Binder mutations against a gamma carbonic anhydrase family protein

A tryptophan sits in a loop of the target, a gamma carbonic anhydrase family protein from Thermoproteaceae, at the site where a 65-residue minibinder is modelled. Every structure here is computed, and every binding outcome is a prediction drawn from those structures rather than a measurement.

Target sequence: MPVLRYRDKYPRIGRNVLIPSTAYVIGDVEIGNDVSLWPFVVVRGDEDKIIIGDNTNIQDLTVVHTDKGIVTQIGNGVTIGHRALIHGAKIGNNVLIGMGAILLNNSVIGDYSIIGAGAVVTEGSVIPPYSIAVGVPAKVIKTVDEETKARIINNYKAYLELAKEYMGVL

Starting binder sequence: GYPWGVAMTLDDVSAKEVRKEARDIIKKYKLKGADFEYEPIDDGDDDDEDDKDKKRKFLLIIMYN

Predicted structure:
């Protein structure tokens, strides 16, 4: 069973949460409603708490972890691309994390922001809301306009529909 | 297809209600080859362990193809 206890901490999971047999959710993890995890995702709450908001999708091979004393928090309507590493970060709402991105301890990603594929958001870095940040280390290169904001929203909505298909709803 | 699952936490329910919920979901979504597992996840006192109608918090996992 891919949802595992760690000591006295059990994952707490909302409704309509897709978890494939190759994904693992361990320990002190809170998952909201309409969240989808994809193959080989690991969410491990054995050092501190992991929080995942509603309507969020976490794509294939992504690892979500943290260190003692640091809560990893992922907001609502977040898309986390394939093979990302989310470690001790606070991600706002309606954020797009590009595939292969690395977010390190105490990094903060503001609402409606995009982290480019393969970017590294270094420890303690703060990416403001409505920002597009790329590179190693990640730097803001431009702001998110209304068209880009709509694409962020449509991305997580597309994953909501895709998850329903994998749950036999569609 | 790749083996899939749906997981949820159910509060204030008996084991019988958990099993009914699982069967209802499997039927509603027409999940083929589905099975389910559940376990209590509250840290409740075991002094009423024999009360099978006891309302508890459960983790439910439905697994399917």

The binder's first strand runs along target residues I13 to S21, and binder W4 rests against that tryptophan, W38. All mutations are in the binder, and each mutant is made from and compared with the parent sequence, the best design so far.

Does L31A leave the target bound more firmly than the parent sequence does? No, far less firmly, according to the prediction. Binder L31 lies in a loop and only grazes target M167 and G168, yet with alanine there is no reliable binding pose. Such light contact does not explain the loss; the leucine may support the binder's own fold.

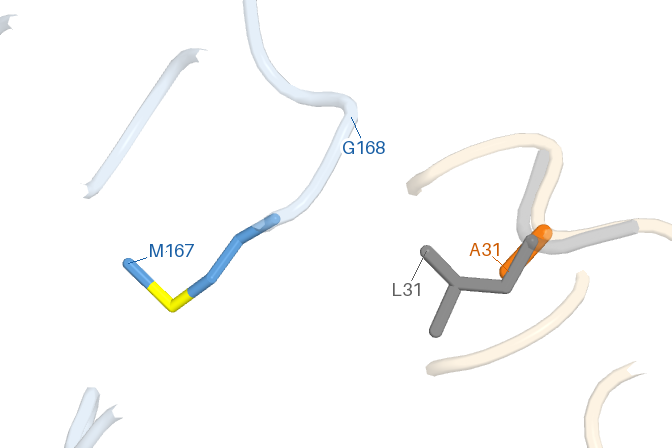
L31A is laid onto the parent's pose near target M167 and G168, with the old side chain gray, the new one orange and target residues blue. Throughout, dashed lines are the polar contacts of just the one model drawn; the text counts only contacts that most of the models share.

Would you expect T9D to destabilise the complex? Yes, severe destabilisation is predicted. In the binder's first strand, T9 hydrogen-bonds to the backbone of target I13 through both backbone and side chain. The mutant cannot be placed with confidence, perhaps because aspartate is a poor strand former and cannot donate a side-chain hydrogen bond.

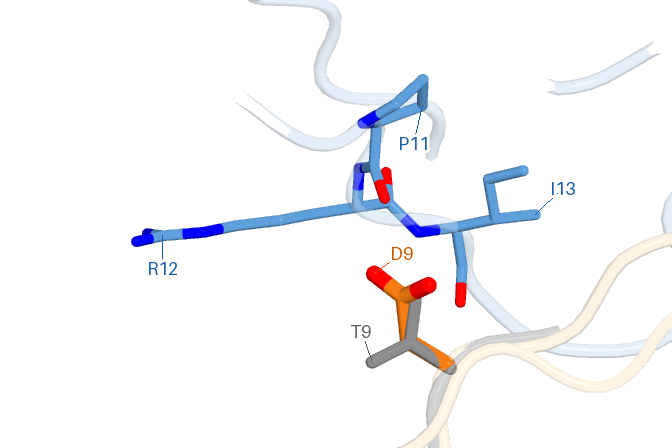
T9D is laid onto the parent's pose beside target P11, R12 and I13.

Which word describes the predicted binding consequence of G5I+Y29L+E39T? Decline, and a large one. In the parent sequence, G5 pairs with the backbone of target I19, helix residue Y29 leans on target V169, and E39 brushes target M1 and Y10. The mutant finds no convincing pose. Isoleucine may crowd the paired strands, but no mutation can be blamed individually.

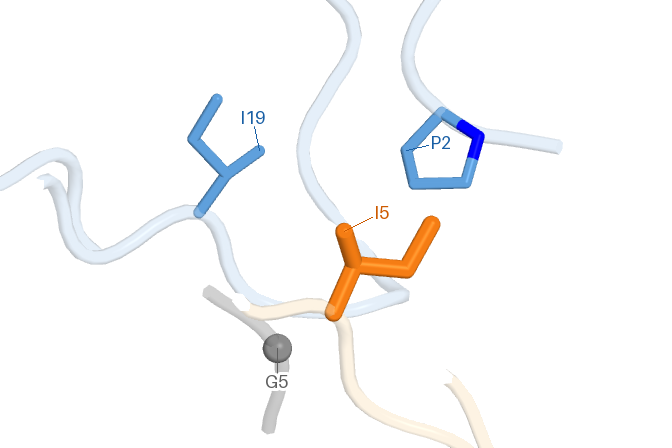
G5I is shown with target P2 and I19.

Is binding lost with Y2H+P3N+L59V? Yes, predicted binding declines. In the binder's opening loop, H2 gains a hydrogen bond to target S21, and N3 keeps and adds to proline's bonding there. In the third strand, position 59 trades contact with target V3 for Y10. The shorter valine may fit less well, although its effect is not isolated.

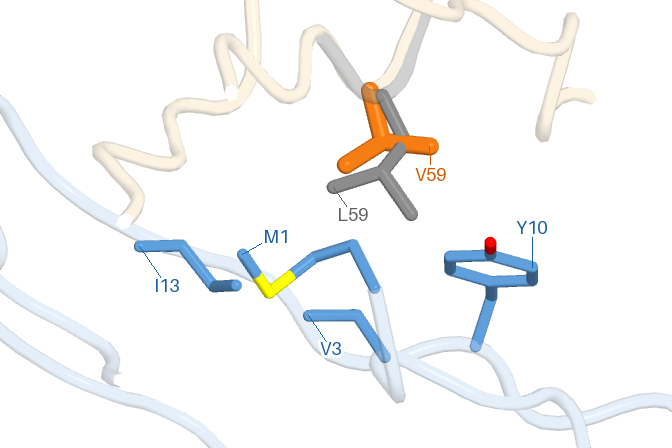
L59V is shown with target M1, V3, Y10 and I13.

Does P3R+W4Y+G5V disrupt association with the target? Yes, modelled association is badly disrupted. Binder W4 ordinarily nestles among target L18, P20, W38, P39 and Y166, while its neighbours pair with the backbone of target S21 and I19. No dependable pose remains. A smaller ring and a bulkier replacement for glycine could both contribute.

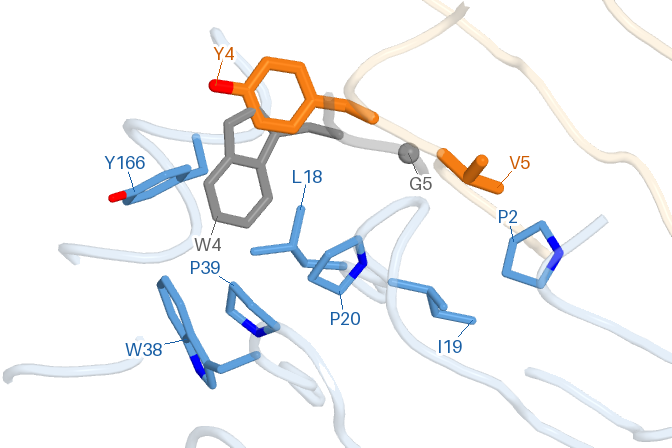
W4Y and G5V are shown with target residues including I19, W38 and Y166.

Is the target held more firmly with L59F? No, it is predicted to be held less firmly. The binder's leucine sits against target V3, whereas the mutant's placement is uncertain. Both side chains are hydrophobic, which suggests that size and shape matter here.

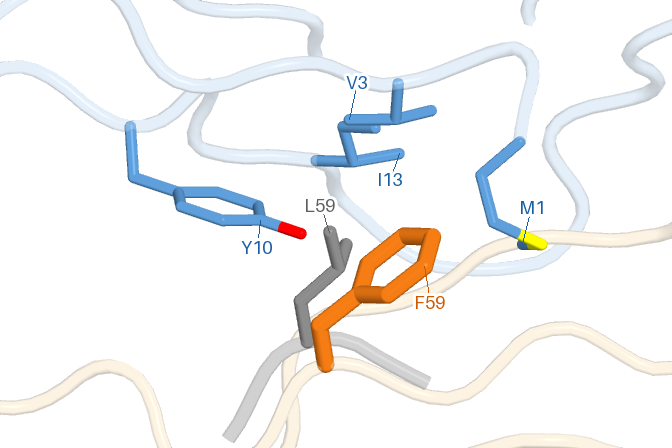
L59F is shown with target M1, V3, Y10 and I13.

Would you expect E21A to destabilise the complex? Yes, the computed complex is less stable. E21, in the binder's helix, forms a salt bridge with target R15, and alanine makes no lasting contact. Removing that attraction with nothing in its place probably explains the decline.

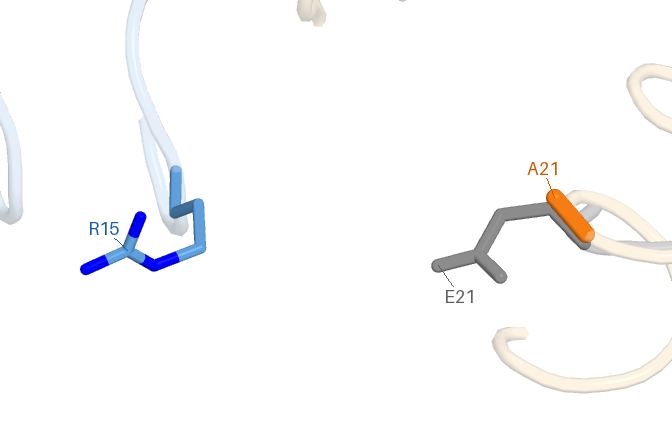
E21A is shown with target R15.

What is the predicted effect of Y29R on binding? Improvement. The binder's tyrosine rests on target V169; arginine keeps that contact, extends it to G168 and hydrogen-bonds to target N16. Its long stem and polar tip appear to suit this mixed surface, even though binder E21 loses its salt bridge to target R15. This mutant becomes the parent sequence.

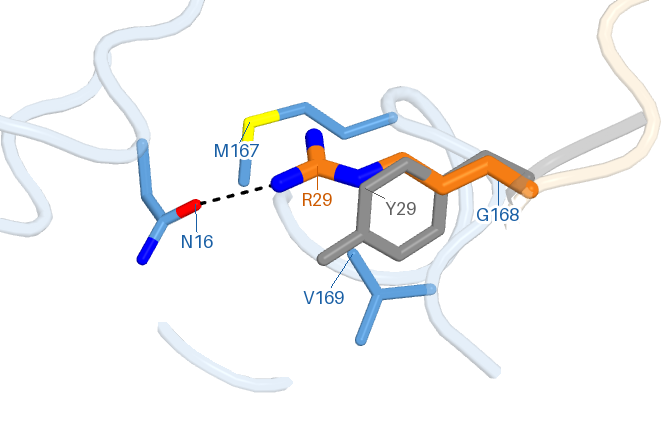
Y29R is shown with target N16, M167, G168 and V169.

Is binding lost with P3T+G5K+Y64L? Yes, predicted binding falls sharply. Binder P3 and G5 pair with the target backbone, and Y64, in the third strand, lies against target Y166 and hydrogen-bonds to its backbone. The mutant has no trustworthy pose. Leucine lacks tyrosine's hydroxyl and lysine needs more room than glycine, but these possible causes cannot be separated.

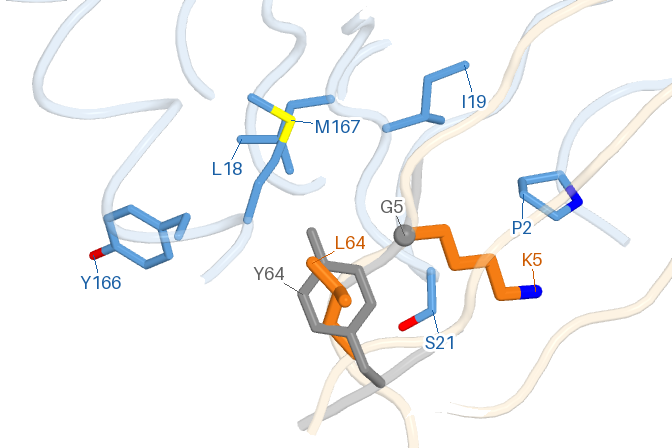
G5K and Y64L are shown with target residues including I19, Y166 and M167.

Does Y2H+V6I+I61Q disrupt association? No, it is predicted to promote association. Binder H2 keeps the current parent's backbone hydrogen bond to target S21, and I6, like valine, touches target M167. Q61 preserves the third strand's packing against target M1 and V3 while adding a hydrogen bond to the V3 backbone. Elsewhere, binder M63 gains contact with target M1, P2 and S21, and binder A7 loses its packing against target I13 and I19. The glutamine's bond plausibly helps, but the credit belongs to the set, and all three mutations are carried forward.

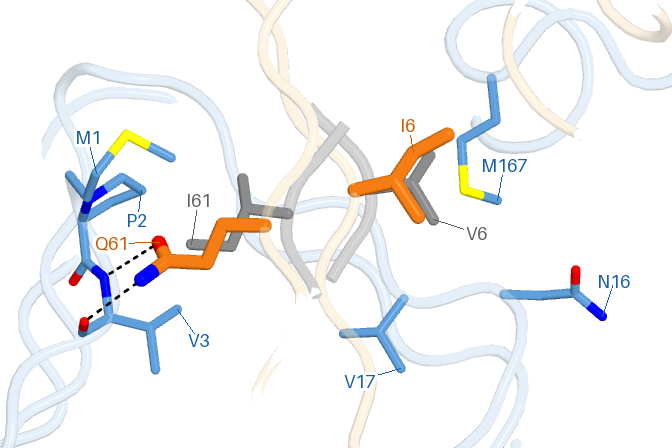
I61Q and V6I are shown with target residues including M1, V3 and M167.

Does E37Q leave the target bound more firmly? No, about as firmly in the prediction. Glutamate and glutamine at this second-strand position both lie against target M1, so the charge seems dispensable. The parent sequence keeps E37.

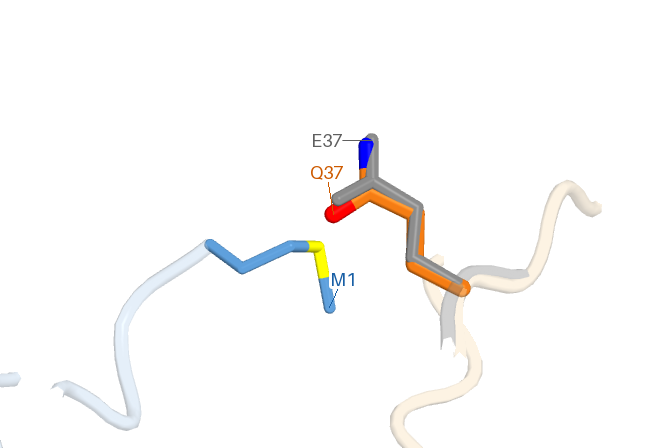
E37Q is shown with target M1.

Should K57S be expected to destabilise the complex? No, it is predicted to stabilise it. K57, in the binder's third strand, puts a positive charge close to target R12. Serine scarcely reaches that arginine, which now forms a salt bridge with binder D11 and loses contact with binder I41. Relief of charge repulsion is the likely benefit, and K57S joins the parent sequence.

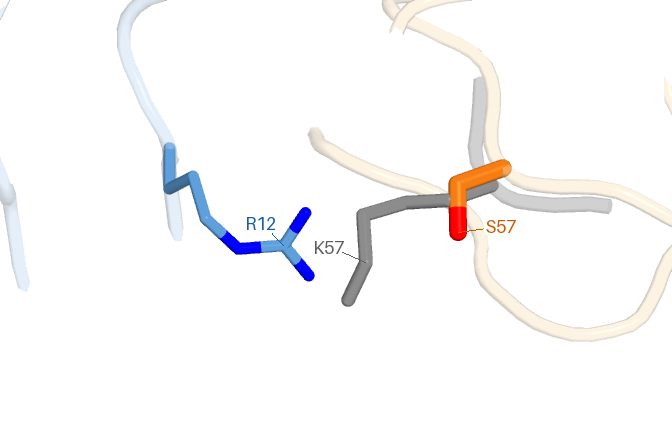
K57S is shown with target R12.

What word sums up predicted binding after T9Q+D11E+I41W? Decline, by a wide margin. Binder Q9 keeps threonine's hydrogen bonds to target I13 but not its packing against R12, and E11 loses the salt bridge to that arginine. In a binder loop, W41 reaches beyond target Y10 to V3 and P11, while binder E39 loses contact with Y10 and binder Q61 its hydrogen bond to V3. The added contacts apparently fail to repay these losses, though no single mutation is isolated.

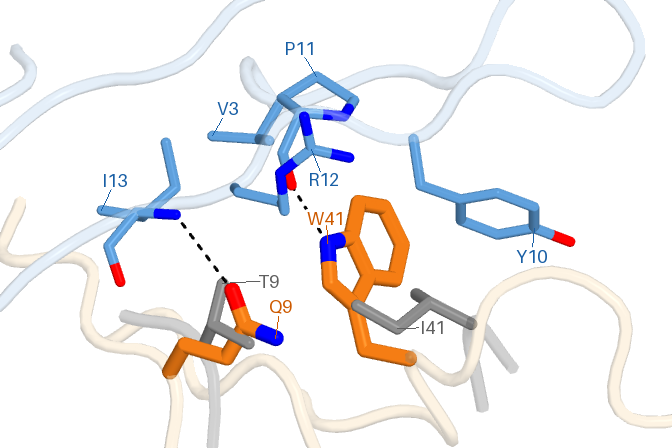
T9Q and I41W are shown with target V3, Y10, P11, R12 and I13.

Is binding lost with R29K+L59D+Y64H? Yes, computed binding drops steeply. The original binder residues engage target N16, G168 and V169 through R29, V3 through L59, and Y166 through Y64. The mutant has no clear placement. A charged aspartate beside hydrophobic V3 is one suspect, but either companion mutation could contribute.

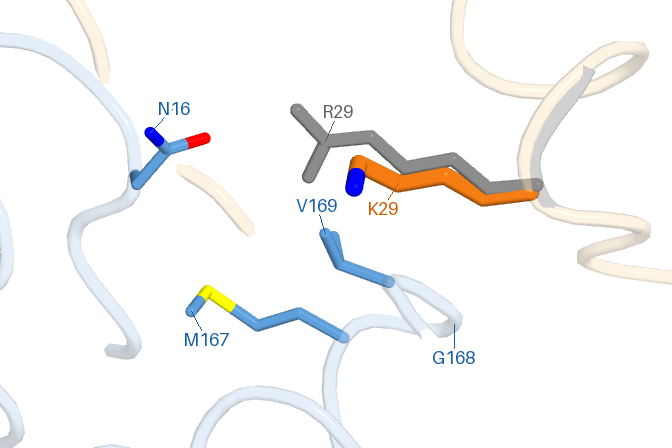
R29K is laid onto the parent's pose near target N16, M167, G168 and V169.

Does K52D disrupt association? No, modelled association is essentially unaffected. Neither residue at this binder loop position makes lasting contact with the target, which probably explains why reversing the charge matters so little. K52 stays.

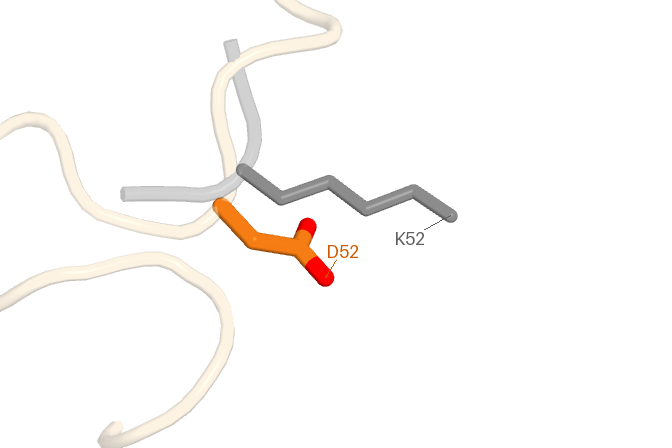
K52D is shown with no target residue close enough to draw.

Does E37D give a firmer hold on the target? No, a far weaker one is predicted. Binder E37 lies against target M1, and with aspartate no reliable pose emerges. Since glutamine is tolerated and aspartate is a carbon shorter, reach seems more important than charge, though poorer strand formation may also contribute.

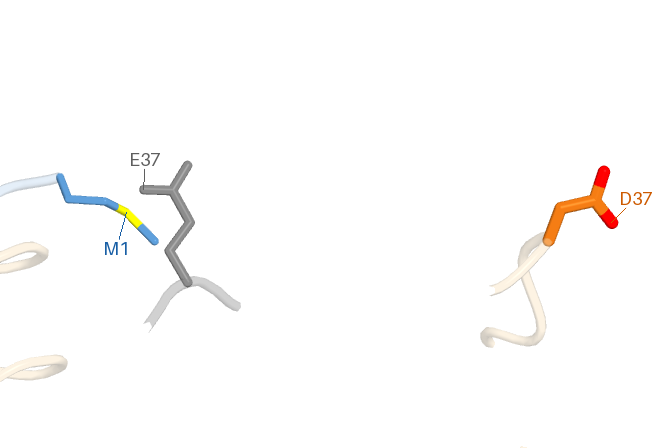
E37D is laid onto the parent's pose beside target M1.

Would you expect D53E to destabilise the complex? No, predicted stability stays about the same. The mutation lengthens a binder loop side chain without changing its charge, and neither version steadily touches the target. D53 is retained.

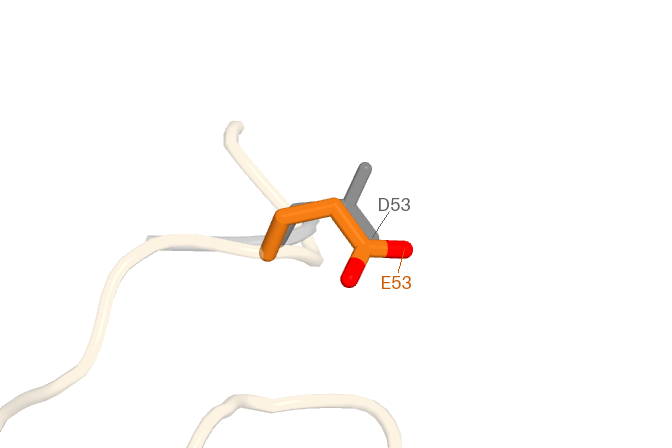
D53E is shown with no target residue near enough to draw.

The best design overall carries Y2H+V6I+Y29R+K57S+I61Q. Its interface is modelled with confidence, and it is predicted to bind far better than the starting binder.

Final binder sequence: GHPWGIAMTLDDVSAKEVRKEARDIIKKRKLKGADFEYEPIDDGDDDDEDDKDKKRSFLLQIMYN

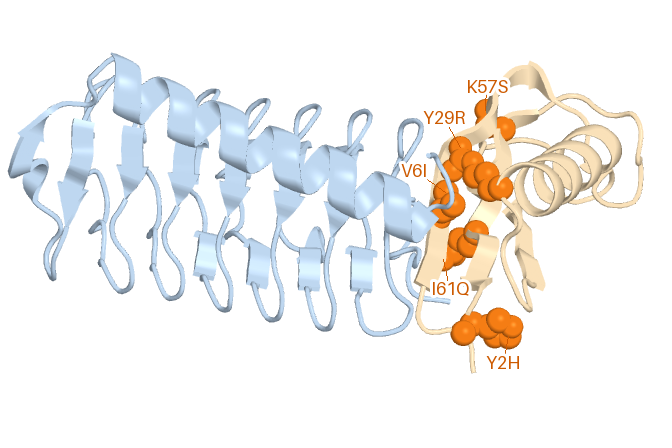
The whole final complex is shown with the target pale blue, the binder pale orange and side chains that differ from the start as orange spheres.

Against this target, the predictions favor a binder whose backbone pairs with target I13, V17, I19 and S21. Along that stretch they favor keeping tryptophan at binder position 4 for the hydrophobic patch around target W38, glycine at 5 and threonine at 9, although the evidence for 4 and 5 comes only from combined mutations. Near target M1 and V3, they favor glutamate or glutamine at binder position 37, leucine at 59 and, as part of a set, glutamine at 61. The target's far end suits side chains that both pack and hydrogen-bond, such as binder R29 and Y64. Target R12 suits an acidic partner at binder position 11 and a small neutral residue at 57.

The predictions argue against a positive charge beside target R12, a shortened side chain at binder position 31 or 37, aspartate at 9, phenylalanine at 59, uncompensated loss of the salt bridge at 21 and, less certainly, any bulk at 5.